Client: A tyrosine ringed by binder side chains marks this site on the Lysozyme inhibitor LprI N-terminal domain-containing protein from Fluviispira.

The target is: MIKLIKMAIVITPILFVTNSFSQEMSMTERNQIEQDCNASNQRNMEILRAYGNRTVSAETLLQKCINSRIEISIFNSYNTIENTQELYSYTVSALENKLAELQNINTPESILEYKCLEKQKFAIEFATLANESFLKRALITANNLLRFNCDK

The starting minibinder is: MRRRRRRRRRRILLEVLNEVAERLDELREEGSLEDPREVYESIREIVKSYGLSSFELSGVADAAVALFLDDDDQEVYGILFDQFIEEEEE

Structure prediction before any mutation:
Amino acid sequence: MIKLIKMAIVITPILFVTNSFSQEMSMTERNQIEQDCNASNQRNMEILRAYGNRTVSAETLLQKCINSRIEISIFNSYNTIENTQELYSYTVSALENKLAELQNINTPESILEYKCLEKQKFAIEFATLANESFLKRALITANNLLRFNCDK
Amino acid sequence: MRRRRRRRRRRILLEVLNEVAERLDELREEGSLEDPREVYESIREIVKSYGLSSFELSGVADAAVALFLDDDDQEVYGILFDQFIEEEEE
């Protein structure tokens, strides 16, 4: 006796629309970012190897370049003067919460992430002394690290 | 107490930033910004002259990468500066 389980698989258009909009904005600019990152990747890998770095692959370096520029581009498309001060408060709070969380975990991975985020929190402090452009970049970097984890 | 220590720390970091900016402008004019080791050593000398630790050096180096280096160099120099700092701690 065989019973066929008939399951109506419905591909939700909402997910595709959301991804399509994000991809559409990213697709045109993403192609330019990928082209720019690819153009420099071989030179940058040669520099890493010349200084004895063998732990970072060409693929990892390329993805770091692409991801960093995508995050900056996203912020530039939505960022306003009013958001810098609010972004600062949000980012510092998020960093402090994450640092406290990591301090309680105490694994090799959490220790490395703690060091990375603590360093970025210091960079933000330094950026408050410099100028708004540098502060924006430090805040964007910090949010990228919170989203994608540190690779160190 | 905390406010006085924070204000002194901020003043020191501003002085460090200004001195690093001048030094990197000199390196740029010399064509030496293309040598990550020389850039790192220059930043390290300034940071150490203020009695700051490897923790502050790491943060200043990250700021220097973001502020003063071309976008194409930022990831590579950041990776190498972290490596150079770790080599010195061993």

Consultant: Every structure and outcome we discuss is computed, not measured.

Client: Round one changes binder Gly59 to Val, Val60 to Trp and Leu80 to Met. On the target, the glycine grazes Lys119 and Phe122, the valine meets Phe126, and the leucine meets Leu48 and Tyr51.

Consultant: This comes out far behind the start in the prediction, with no reliable placement of the binder. Crowding is plausible, but no single mutation can be blamed.

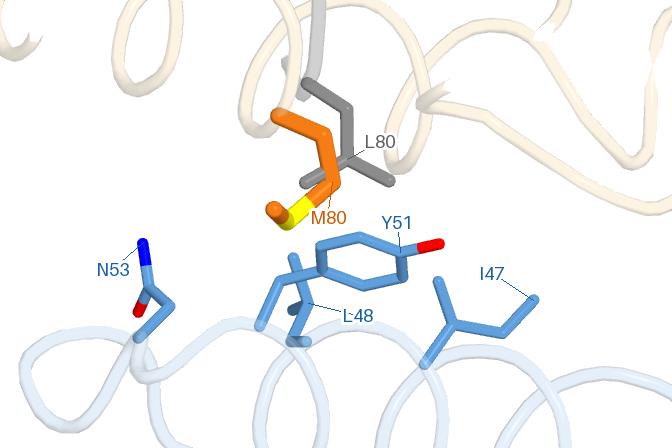
Leu80 to Met near target Ile47, Leu48, Tyr51 and Asn53, with the old side chain gray, the new orange and the target blue. Dashes in these pictures mark polar contacts in a single prediction; the discussion ignores those that don't recur across predictions.

Client: What about Phe55 to Leu? That ring in binder helix 3 rests against target Glu118 and Phe122.

Consultant: It is superior by the score and becomes the current lead. Leucine keeps only the Glu118 contact, while binder Leu13 gains target Glu125. An aliphatic chain may fit more easily than a rigid ring.

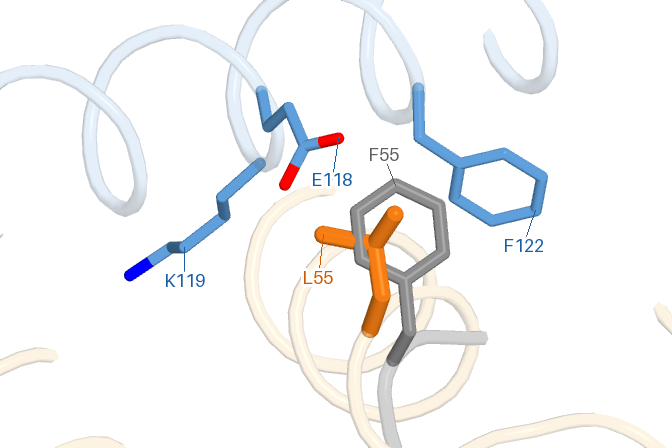
Phe55 to Leu beside target Glu118, Lys119 and Phe122.

Client: And Glu41 to Asp with Ser54 to Ala, in helices 2 and 3? Neither consistently touches the target.

Consultant: The score is about level, so neither is kept. Both replacements stay off the interface, which probably explains it.

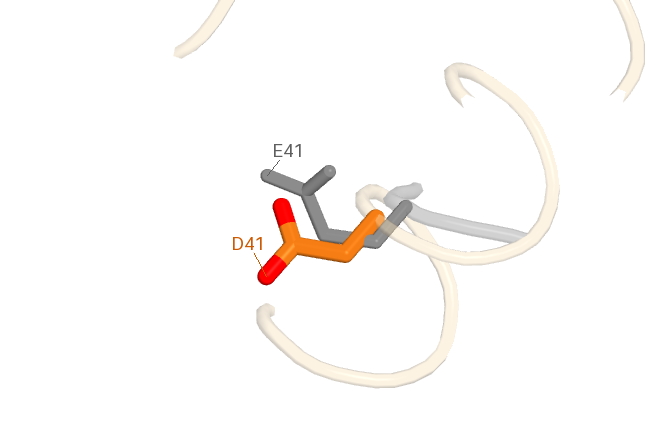
Glu41 to Asp, with no target residue nearby.

Client: How does Gly59 to Glu fare, where helix 3 skims target Lys119 and Phe122?

Consultant: It is far inferior by the score, and no dependable complex emerges. Such a close approach may leave no room for a larger residue.

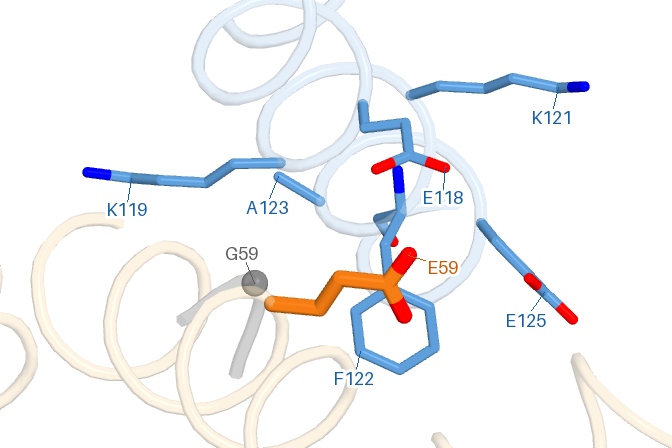
Gly59 to Glu, overlaid on the earlier pose near target Lys119 and Phe122.

Client: Next is Arg37 to Met. This helix 2 arginine lies against target Tyr51.

Consultant: The prediction puts it far behind. Methionine only brushes the tyrosine, suggesting that arginine's flat, charged end suits the ring better.

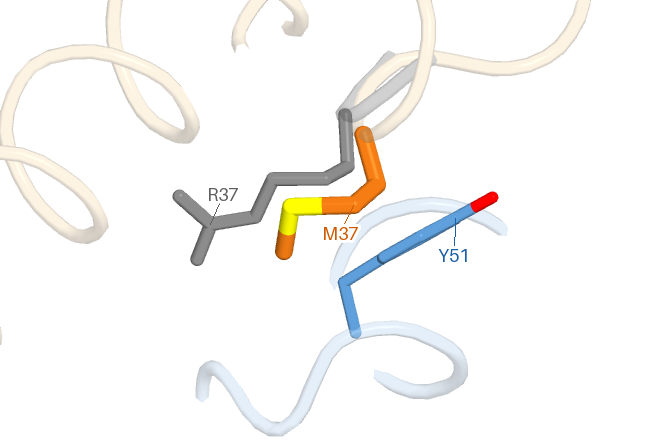
Arg37 to Met beside target Tyr51.

Client: Suppose Gly59 to Glu comes with Asp71 to Pro? The glycine skims target Lys119 and Phe122, the aspartate target Arg69.

Consultant: The pair is far inferior by the score, again without a trustworthy placement. Glu59 did that alone, so we learn little about proline.

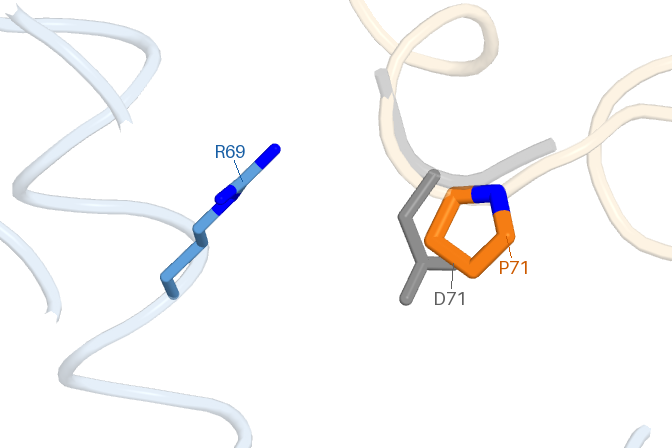
Asp71 to Pro, overlaid on the earlier pose near target Arg69.

Client: Round seven combines Leu17 to Phe, Pro36 to Leu and Asp71 to Pro. On the target, the leucine touches Phe126, Leu129 and Ala130, the proline meets Tyr51, and the aspartate grazes Arg69.

Consultant: It comes out far ahead in the prediction, and all three join the current lead. Phe17 covers the same hydrophobic patch from helix 1, Leu36 packs against target Tyr51 and adds a backbone hydrogen bond, and Pro71 makes no lasting contact. Binder Arg10 gains a bond to target Thr128's backbone, while binder Asp35 and Arg37 loosen from the tyrosine. Fuller packing and the new bonds may help, but the credit cannot be divided.

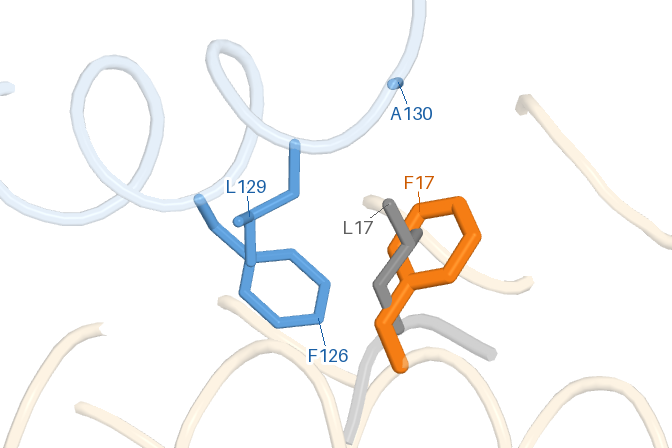
Leu17 to Phe against target Phe126, Leu129 and Ala130.

Client: What of Asp73 to Leu and Phe84 to Trp in helix 4? The aspartate forms a salt bridge with target Arg43, and the phenylalanine touches target Tyr51.

Consultant: By the score, that is far inferior. Trp84 still meets the tyrosine, but Leu73 trades the bridge for packing against target Ile47, and binder Gln83 loses its bond to the tyrosine's backbone. Those polar losses may be the cost.

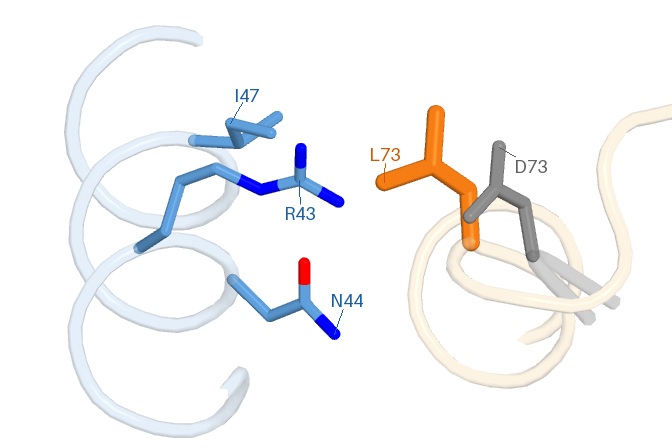
Asp73 to Leu near target Arg43, Asn44 and Ile47.

Client: And Arg37 to Lys, now that the arginine only grazes target Tyr51?

Consultant: It comes out behind in the prediction. Lysine grazes the ring too, and binder Arg10 loses its bond to the target backbone. Charge alone apparently cannot replace arginine, though the local contacts don't show why.

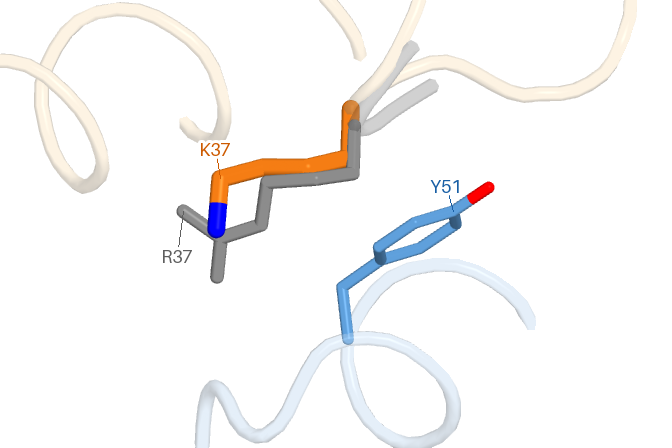
Arg37 to Lys beside target Tyr51.

Client: Then come Ser58 to His and Ala63 to Gly in helix 3. Serine hydrogen-bonds to target Lys119, and alanine nestles against target Phe126 and Phe134.

Consultant: Together they are far inferior by the score. Histidine touches the lysine without the bond, and glycine scarcely reaches Phe134. Either loss could matter, and glycine may also weaken the helix.

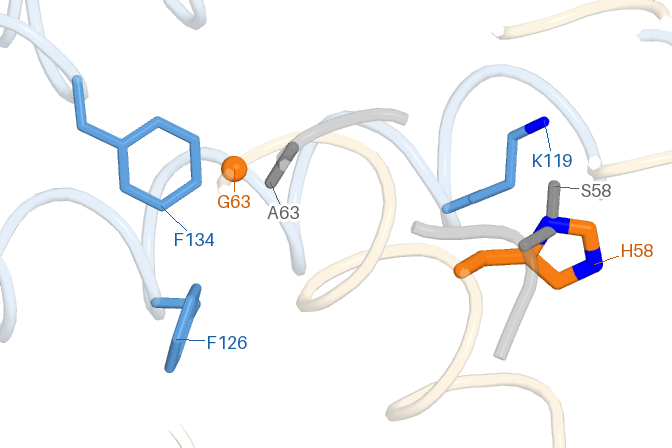
Ser58 to His and Ala63 to Gly near target Lys119, Phe126 and Phe134.

Client: How about Leu55 to Met with Glu75 to Val? The leucine now contacts target Glu118 and Lys119, and the helix 4 glutamate contacts target Lys64.

Consultant: This is superior by the score and becomes the current lead. Methionine keeps both partners and adds target Phe122, while valine stays against Lys64. Methionine's flexible reach may help, though neither mutation is tested alone.

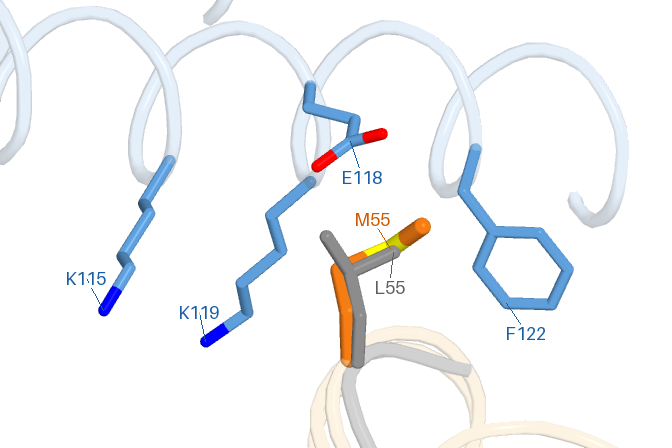
Leu55 to Met near target Glu118, Lys119 and Phe122.

Client: Round twelve brings Glu34 to Leu, Leu36 to Trp and Asp82 to Glu. The loop glutamate brushes target Tyr51, the leucine packs and bonds there, and the aspartate pairs with target Lys119.

Consultant: It falls far behind in the prediction. Leu34 remains peripheral and Glu82 keeps the salt bridge. Trp36 touches target Ile47 as well as Tyr51 but loses the backbone bond, and helix 1 loses some packing against target Leu129. The bulky ring may displace the binder.

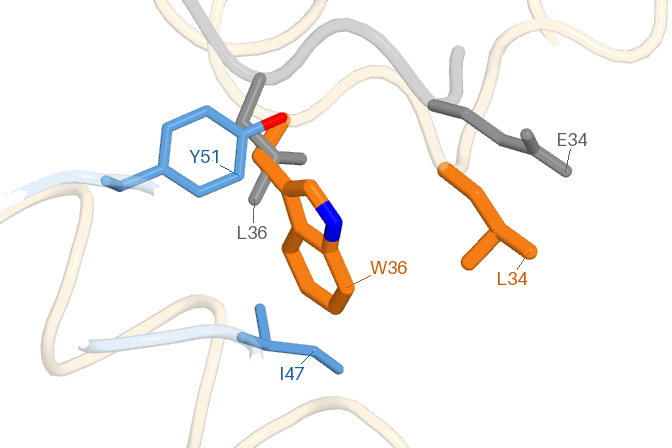
Leu36 to Trp and Glu34 to Leu near target Ile47 and Tyr51.

Client: What about the reversions Leu36 to Pro and Met55 to Phe? The leucine holds target Tyr51, and the methionine spans target Glu118, Lys119 and Phe122.

Consultant: The result is far inferior by the score. Both keep their packing partners, but position 36 loses its hydrogen bond, plausibly because proline has no backbone NH. The phenylalanine may contribute too, given round two.

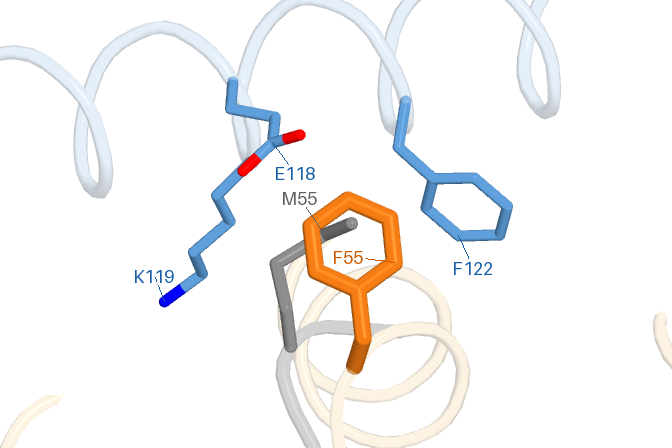
Met55 to Phe beside target Glu118, Lys119 and Phe122.

Client: And Met55 to Phe, Glu56 to His and Ile79 to Met? The methionine spans that same patch, the glutamate touches target Phe122, and the isoleucine target Leu48.

Consultant: That set comes out far behind in the prediction. Phe55 retains only target Lys119, His56 stays on Phe122, and Met79 leaves Leu48 for target Val56 and Lys64. Helix 1 also sheds contacts, so the cost may be spread out.

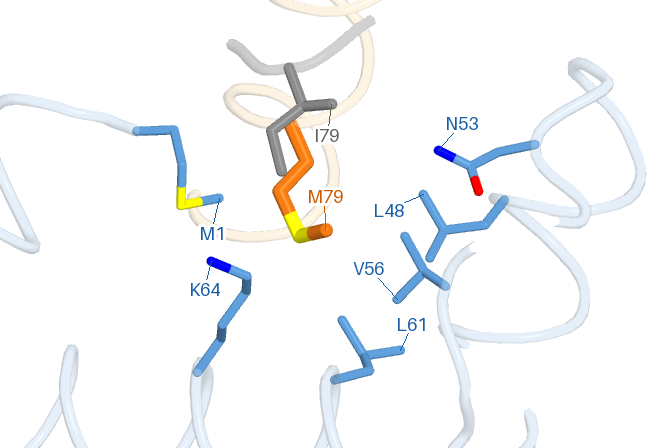
Ile79 to Met near target Leu48, Val56 and Lys64.

Client: What does Asp35 to Glu do? This loop residue lightly touches target Tyr51.

Consultant: It is far inferior by the score. Glutamate finds no stable partner, and binder Leu67 slips off target Ala130. These small changes don't explain so large a drop.

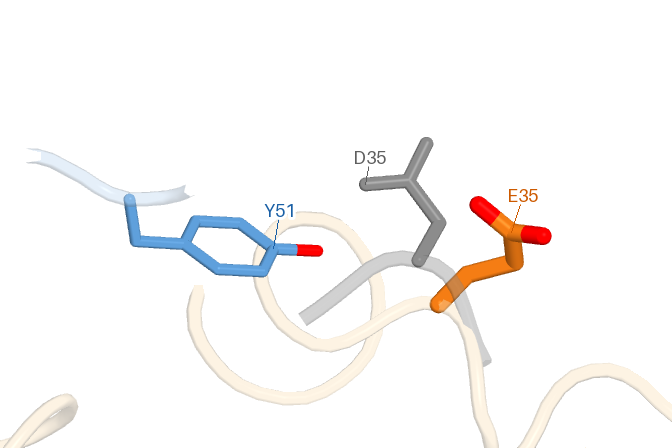
Asp35 to Glu near target Tyr51.

Client: Which design is best overall?

Consultant: The one from round eleven, far ahead of the start in the prediction. It carries Phe17, Leu36, Met55, Pro71 and Val75: MRRRRRRRRRRILLEVFNEVAERLDELREEGSLEDLREVYESIREIVKSYGLSSMELSGVADAAVALFLDPDDQVVYGILFDQFIEEEEE

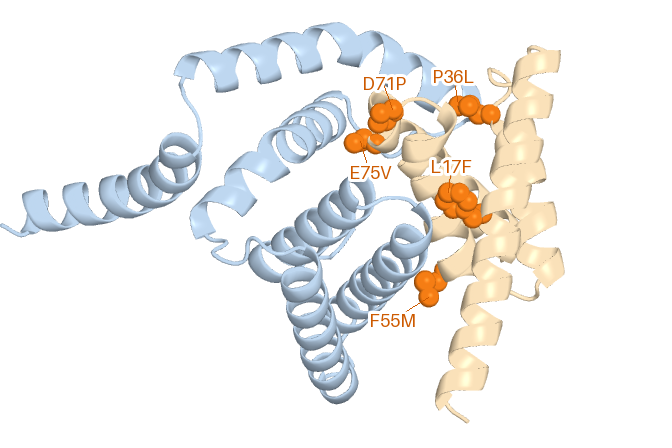
The final complex, with the target pale blue, the binder pale orange and the mutated side chains as orange spheres.

Client: So what does this target want?

Consultant: The predictions favor hydrophobic cover for target Phe122, Phe126, Leu129 and Phe134, supplied by binder Leu13, Phe17, Val60, Ala63 and Leu67, with a flexible aliphatic chain at 55. Around target Leu48 and Tyr51, they favor binder Ile79, Leu80, Phe84 and a Leu36 that both packs and hydrogen-bonds, with Asp35 and Arg37 left alongside. The favored designs also keep polar anchors: binder Asp73 to target Arg43, binder Ser58, Asp62 and Asp82 to target Lys119, and binder Arg10 to target Thr128.

In the binder, the predictions argue against enlarging Gly59 and against even conservative swaps at 35 and 37. Less certainly, since those mutations came in groups, they disfavor proline or tryptophan at 36, glycine at 63, and giving up a polar anchor for extra packing.